The binding site on this target, the small subunit of molybdopterin converting factor from Nocardia, is mostly greasy but not uniformly so. Aliphatic side chains, prolines and a tryptophan form most of the surface, while an arginine, a histidine, an asparagine and a glutamine sit among them. A binder therefore has to cover nonpolar surface without stranding the polar groups. In this family, the small subunit carries sulfur on its C-terminal glycine, and the site includes that glycine-ended tail.

Everything below, structures and outcomes alike, was computed; nothing was measured in a laboratory.

Target sequence: MTVRFVLPPSWPTLVGADLSELSTQATTIGQALTWLVDQHPIFGERIFDGERLAPWTIVCLNNTHILDLDTPIPAGDHELQIIPALVGG

Starting binder, an 84-residue minibinder: SEERRQRILSEVKETIRELFSLFKSKNLILGIMMHYLSNVVKYFGMSPEDILNAVREVLDQLGVSEKDKREYISGVREAFKKLN

A model of the two together, with the target as the first chain:
Amino acid sequence: MTVRFVLPPSWPTLVGADLSELSTQATTIGQALTWLVDQHPIFGERIFDGERLAPWTIVCLNNTHILDLDTPIPAGDHELQIIPALVGG
Amino acid sequence: SEERRQRILSEVKETIRELFSLFKSKNLILGIMMHYLSNVVKYFGMSPEDILNAVREVLDQLGVSEKDKREYISGVREAFKKLN
Repeated sequence: MTVRFVLPPSWPTLVGADLSELSTQATTIGQALTWLVDQHPIFGERIFDGERLAPWTIVCLNNTHILDLDTPIPAGDHELQIIPALVGG
Repeated sequence: SEERRQRILSEVKETIRELFSLFKSKNLILGIMMHYLSNVVKYFGMSPEDILNAVREVLDQLGVSEKDKREYISGVREAFKKLN
């Protein structure tokens, strides 16, 4: 199960890198997002709130809104869209 | 604090604008808004009425039809009723 990331336009500037071809193999949404944060730890607090998806962050697998990190990723190629998180306080 | 409240409202409005720039499906956008805005109210203690006013402001700015505005506002209001 291949997942290609579609990140907010400001995130490549934030890390000073080209993120347009970022992809991984994953079986759940949580696995894919953990991989992304392992690559770029600065995204951690934008994506996760402890062990759960940050409630204020919007994640879509293809055109499906994802609410649960344990959501399985079906066979094939997929697009994981992340929309900017609020940083509280 | 009022500064924090205004910062959160500004970020909420920007997020809503981004949803409309990224997606075409009204049902997808509404579903996302219902979930996201409910969490903003719940986790940041924002007033539901302040959030509804912010949504209305962005929809006006984007030129959303009156029919669609009513659908978005009604859906978000219904989601806020479930916040207890």

In the starting model, two binder helices and the loop after the first of them made the interface. From helix 1, L19 and L22 reached the target's I83, with L19 also on I58 and L22 on Q81. E18 lay along I83 and P84, and E11 lay against L86. The loop residue F23 covered the target's C60 and I83. From helix 2, L28 met N63, I32 met I58 and H65, H35 met H65 and L67, and Y36 met W56 and I58. Further along, V40 touched L86, F44 sat on W56 and L86, N39 hydrogen-bonded through its side chain to the backbone of P55, and Y43 hydrogen-bonded to R52.

Each variant below was compared with the parent, meaning the best design up to that point.

## Variant 1: positions 11 and 23

The changes were E to L at position 11, in helix 1, and F to V at position 23, in the loop. This variant was predicted to bind more weakly than the parent. In the parent, E11 lay against the target's L86, and F23 covered C60 and I83. Neither replacement was placed reliably in the model, so there were no new contacts to compare. Valine is much smaller than phenylalanine and may have covered less of the nonpolar surface, but the two changes came together and their effects cannot be separated. The starting design remained the parent.

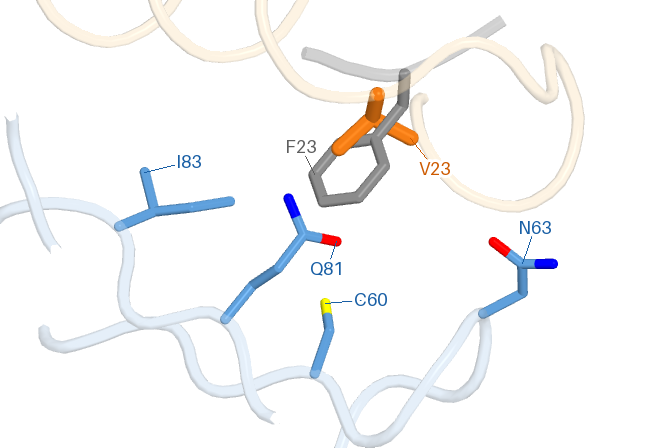
F to V at position 23, near the target's C60, N63, Q81 and I83, with the old side chain gray, the new one orange and the target's residues blue. In every panel, a dashed line is a polar contact in that particular model; the discussion ignores those that don't recur across predictions.

## Variant 2: positions 22 and 36

Here L became I at position 22, near the end of helix 1, and Y became F at position 36, in helix 2. Predicted affinity increased, and both changes were carried into the new parent. Residue 22 kept its contacts with the target's Q81 and I83. Residue 36 kept W56 and I58 and added L86. A likely reason is that phenylalanine has no hydroxyl to accommodate against this nonpolar surface. Because the pair was tested together, the share owed to each change is unknown.

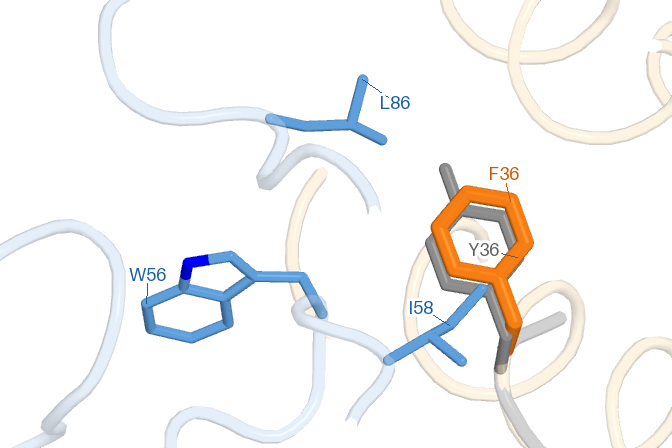
Y to F at position 36, with the target's W56, I58 and L86.

## Variant 3: positions 11 and 23

This variant combined E to D at position 11 with F to V at position 23. It was predicted to be strongly deleterious. In the parent, E11 touched the target's L86 and F23 touched C60 and I83; in the variant, neither new side chain had a dependable position. Aspartate keeps the negative charge of glutamate but is shorter, so it may have reached L86 less well. The smaller valine was present here too, and the contacts could not show which change mattered more. The parent was kept.

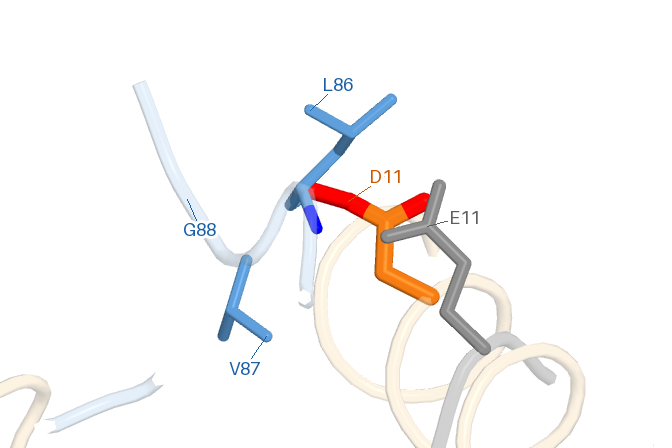
E to D at position 11, with the target's L86, V87 and G88.

## Variant 4: positions 36 and 44

Both changes were F to Y, at positions 36 and 44 in helix 2. The modelled interaction got weaker, and the parent stayed in place. Residue 36 gave up the target's W56 and L86, keeping I58 and picking up A85. Residue 44 kept L86 but left W56. The hydrogen bond from the binder's Y43 to the target's R52 also disappeared. The added hydroxyls probably suited the greasy surface around W56 poorly, though the test did not separate one tyrosine from the other.

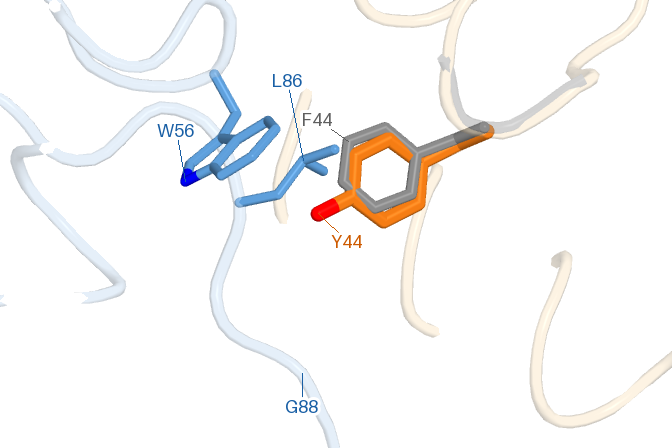
F to Y at position 44, with the target's W56, L86 and G88.

## Variant 5: positions 19 and 34

The changes were L to V at position 19, in helix 1, and M to Q at position 34, in helix 2. Together they were predicted to be neutral, and the parent was retained. L19 had rested on the target's I58 and I83, whereas V19 made only slight contact with them, as might be expected from a shorter side chain. Position 34 had no lasting contact with the target before or after. The reduced contact at position 19 carried no visible predicted cost.

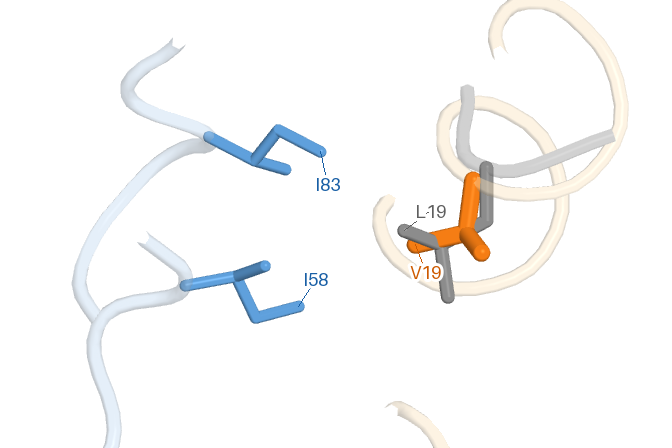
L to V at position 19, with the target's I58 and I83.

## Variant 6: positions 22 and 28

I was changed to V at position 22 and L to F at position 28, the latter near the start of helix 2. Predicted affinity was essentially unchanged, so neither change was adopted. V22 held on to the target's Q81 but lost I83. F28 kept N63 and spread onto C60, T64 and H65, consistent with its larger ring. The loss at one position may have offset the gain at the other, but the pair alone cannot establish that.

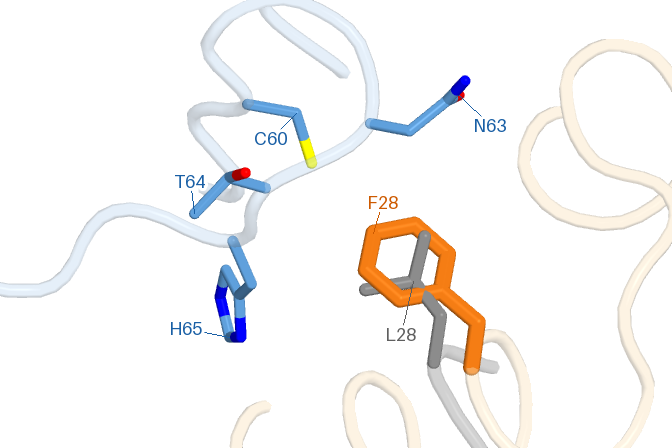
L to F at position 28, with the target's C60, N63, T64 and H65.

## Variant 7: positions 15 and 22

This variant carried T to F at position 15 and I to N at position 22, both in helix 1. Predicted affinity decreased sharply, and the parent was unchanged. T15 had been only lightly in contact with the target's I58, I83 and P84, while I22 had sat on Q81 and I83. The model was unsure where either new side chain went. Phenylalanine may have been too bulky for its spot, and asparagine too polar beside I83; the result does not say which mattered.

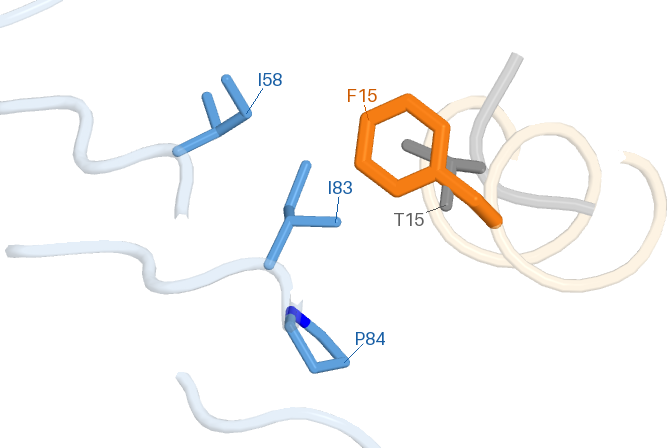
T to F at position 15, with the target's I58, I83 and P84.

## Variant 8: positions 18 and 35

E was replaced by D at position 18, in helix 1, and H by F at position 35, in helix 2. The variant was predicted to bind more tightly and became the new parent with both changes. D18 kept the target's I83 and exchanged P84 for P8. F35 kept the contacts H35 had made with H65 and L67. Nearby, T15 gained A85, I22 gained P8, and F23 gained N63 while losing I83. An uncharged aromatic ring plausibly suits L67 better than histidine does, but the benefit belongs to the pair.

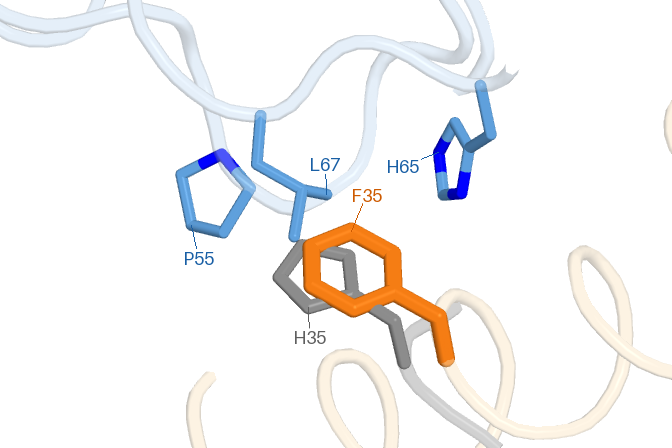
H to F at position 35, with the target's P55, H65 and L67.

## Variant 9: position 7

A single change, R to I at position 7 in helix 1, was predicted to be deleterious, and the parent stood. R7 had made only slight contact with the target's V87, and I7 made none that lasted. E11 gained V87, but T15 lost A85 and I32 lost H65. The swap removed a positive charge and a long side chain without putting the new nonpolar group to use, which may be part of the reason. These small shifts do not fully explain the drop.

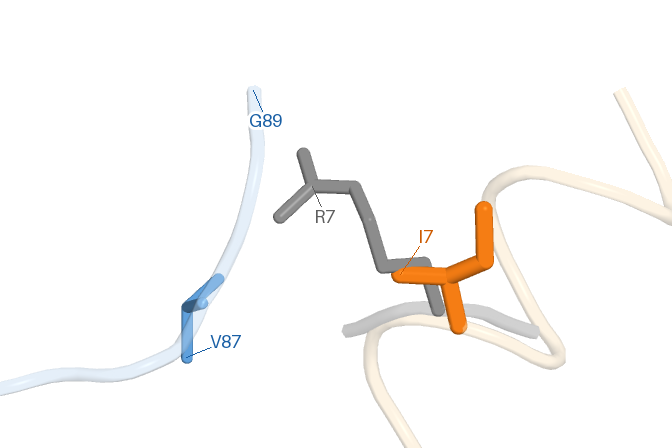
R to I at position 7, with the target's V87 and G89.

## Variant 10: positions 4 and 19

The changes were R to S at position 4 and L to A at position 19, both in helix 1. The modelled interaction became much weaker, and the parent was kept. R4 had brushed the target's G89, and S4 had no stable contact. L19 had covered I58 and I83, while A19 only grazed I83. New hydrogen bonds appeared, from the side chain of E11 to the backbone of V87 and between E14 and S10, but they did not rescue the prediction. Alanine probably left too little nonpolar bulk at position 19, although the change at position 4 may have contributed.

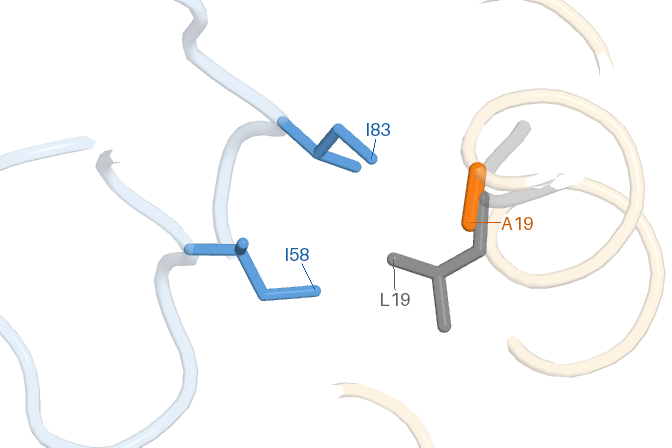
L to A at position 19, with the target's I58 and I83.

## Variant 11: positions 22 and 59

I became M at position 22, and L became N at position 59, in helix 3. The variant was predicted to be neutral, and the parent was not replaced. M22 kept the target's P8, Q81 and I83 and also reached V6 and L7, as its longer, flexible chain would allow. Position 59 lay away from the target in both models. The wider contact at position 22 brought no predicted gain for the pair.

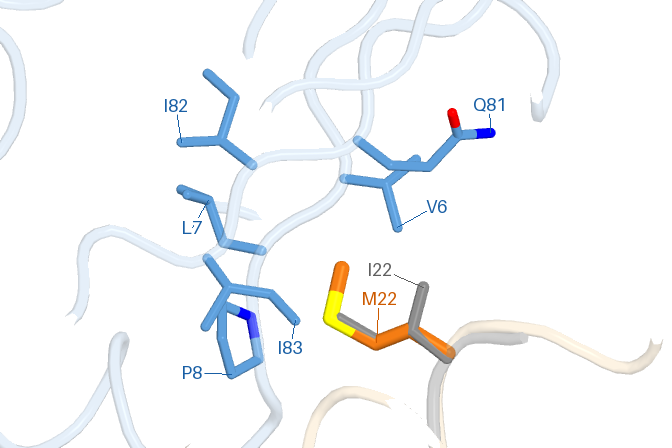
I to M at position 22, with the target's V6, L7, P8, Q81, I82 and I83.

## Variant 12: position 8

With I changed to Q at position 8, in helix 1, predicted affinity stayed about level, and the parent was retained. I8 had made only marginal contact with the target's L86, and Q8 made no lasting contact. F36 also lost L86 in this model. Position 8 probably sits too near the edge of the interface for its polarity to matter much.

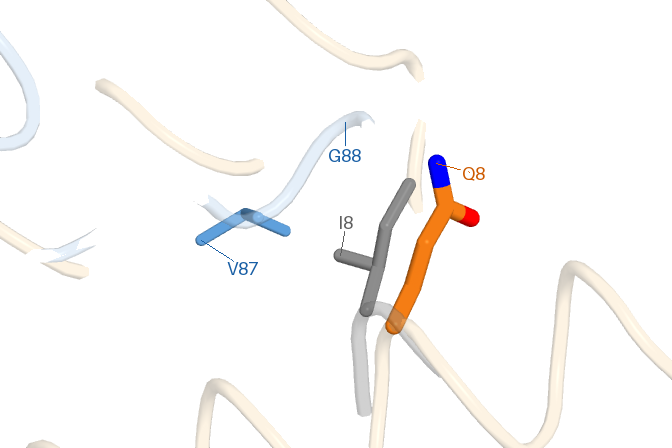
I to Q at position 8, with the target's V87 and G88.

## Variant 13: positions 23 and 36

This variant paired F to R at position 23 with F to H at position 36. It was predicted to bind far more weakly, leaving the parent in place. F23 had covered the target's C60, N63 and Q81, and F36 had covered W56, I58, A85 and L86. Neither replacement settled into a trustworthy position. Exchanging two nonpolar rings for a charged side chain and a polar one probably cost nonpolar contact, but the effects remain joined.

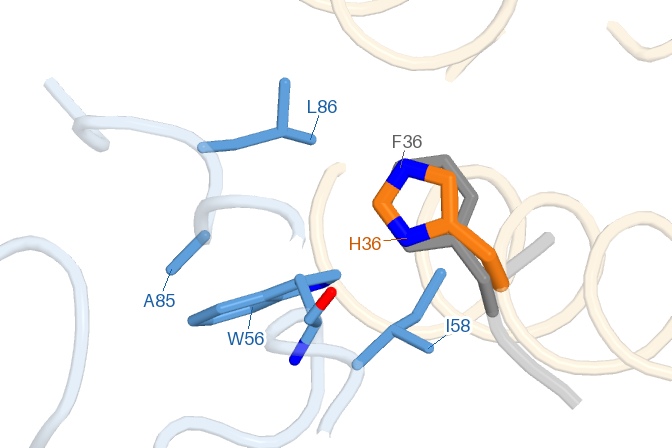
F to H at position 36, with the target's W56, I58, A85 and L86.

## Variant 14: positions 4 and 19

R was changed to Q at position 4 and L to W at position 19. Predicted affinity fell steeply, and the parent was kept. R4 had only a faint contact with the target's G89, while L19 rested on I58 and I83. The model gave no reliable placement for either new side chain. Tryptophan is much larger than leucine and may not have fitted, but position 4 changed as well, so the cause is not isolated.

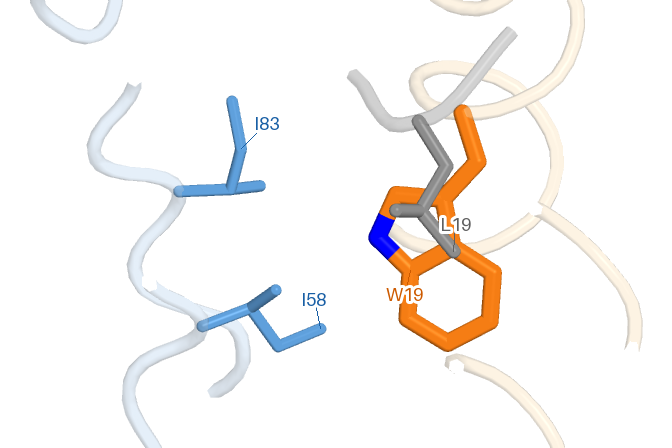
L to W at position 19, with the target's I58 and I83.

## Variant 15: position 32

The only change was I to L at position 32, in helix 2. It was predicted to be beneficial and was carried forward in a new parent. L32 kept the target's I58 and H65 and added C60. Elsewhere, S21 gained P9 and F35 gained P55. Leucine has the same size and greasiness as isoleucine but a different branching pattern, which may have let it cover this patch better. With no second change, the predicted gain can be assigned to this one.

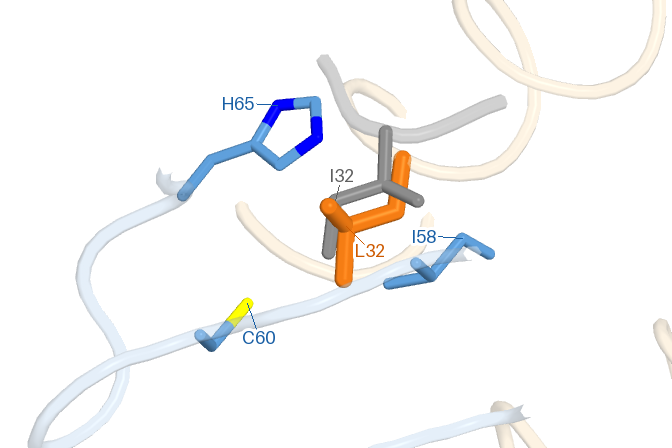
I to L at position 32, with the target's I58, C60 and H65.

## Variant 16: position 19

L to V at position 19 was tested alone, and predicted affinity was about the same. The parent was kept. V19 still touched the target's I83 but no longer I58. The shorter side chain probably explains the lost contact, yet the prediction was indifferent to it.

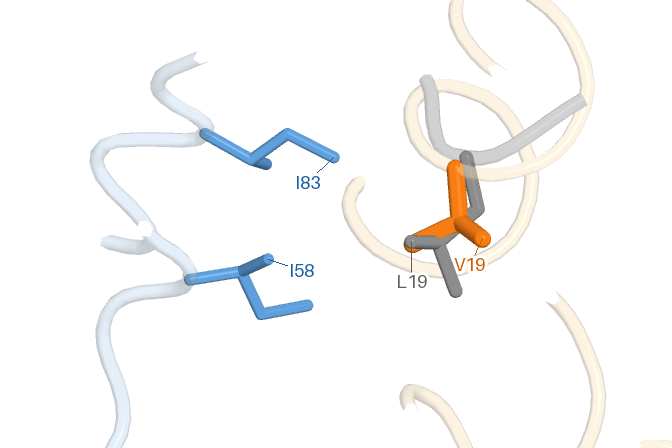
L to V at position 19, with the target's I58 and I83.

## The final design

The overall best was the parent from variant 15. It differed from the starting binder by L to I at position 22, Y to F at 36, E to D at 18, H to F at 35 and I to L at 32. It was predicted to bind far more tightly than the start, with a confidently modelled interface.

Final binder: SEERRQRILSEVKETIRDLFSIFKSKNLILGLMMFFLSNVVKYFGMSPEDILNAVREVLDQLGVSEKDKREYISGVREAFKKLN

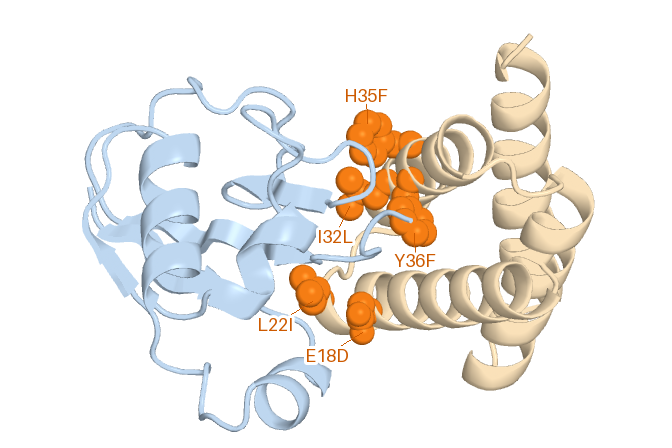
The whole final complex, with the target in pale blue, the binder in pale orange and the side chains that differ from the start as orange spheres.

## What this target wants from a binder

The predictions favored a nonpolar core built from both helices. At position 32, leucine over the target's I58, C60 and H65 had the clearest support, because it was tested alone. At position 19, leucine and valine were equally acceptable; alanine and tryptophan accompanied large predicted losses, but always with a change at position 4. Position 22 accepted isoleucine, valine or methionine in neutral or better variants, whereas asparagine appeared in a poor one alongside T15F.

Phenylalanine was the favored side chain at position 36, against the target's W56, I58, A85 and L86. Tyrosine and histidine there both accompanied losses, though never alone. F44 is best kept nonpolar on the same cautious basis. F23 is worth keeping, since valine and arginine appeared only in weakened variants, again always with partners. Phenylalanine at position 35 and aspartate at 18 were favored as a pair.

Polar and charged residues still had a place around this core. N39, which hydrogen-bonds to the backbone of P55, was never varied, nor was Y43 beside P55 and W56. Keeping R7 was favored over isoleucine in a single-change test, even though its contact was slight. E11 also merits caution, because both of its replacements were tested alongside F23V. The main things to avoid are polar groups or poorly fitting bulk in the core, and the assumption that more contacts always mean a better prediction.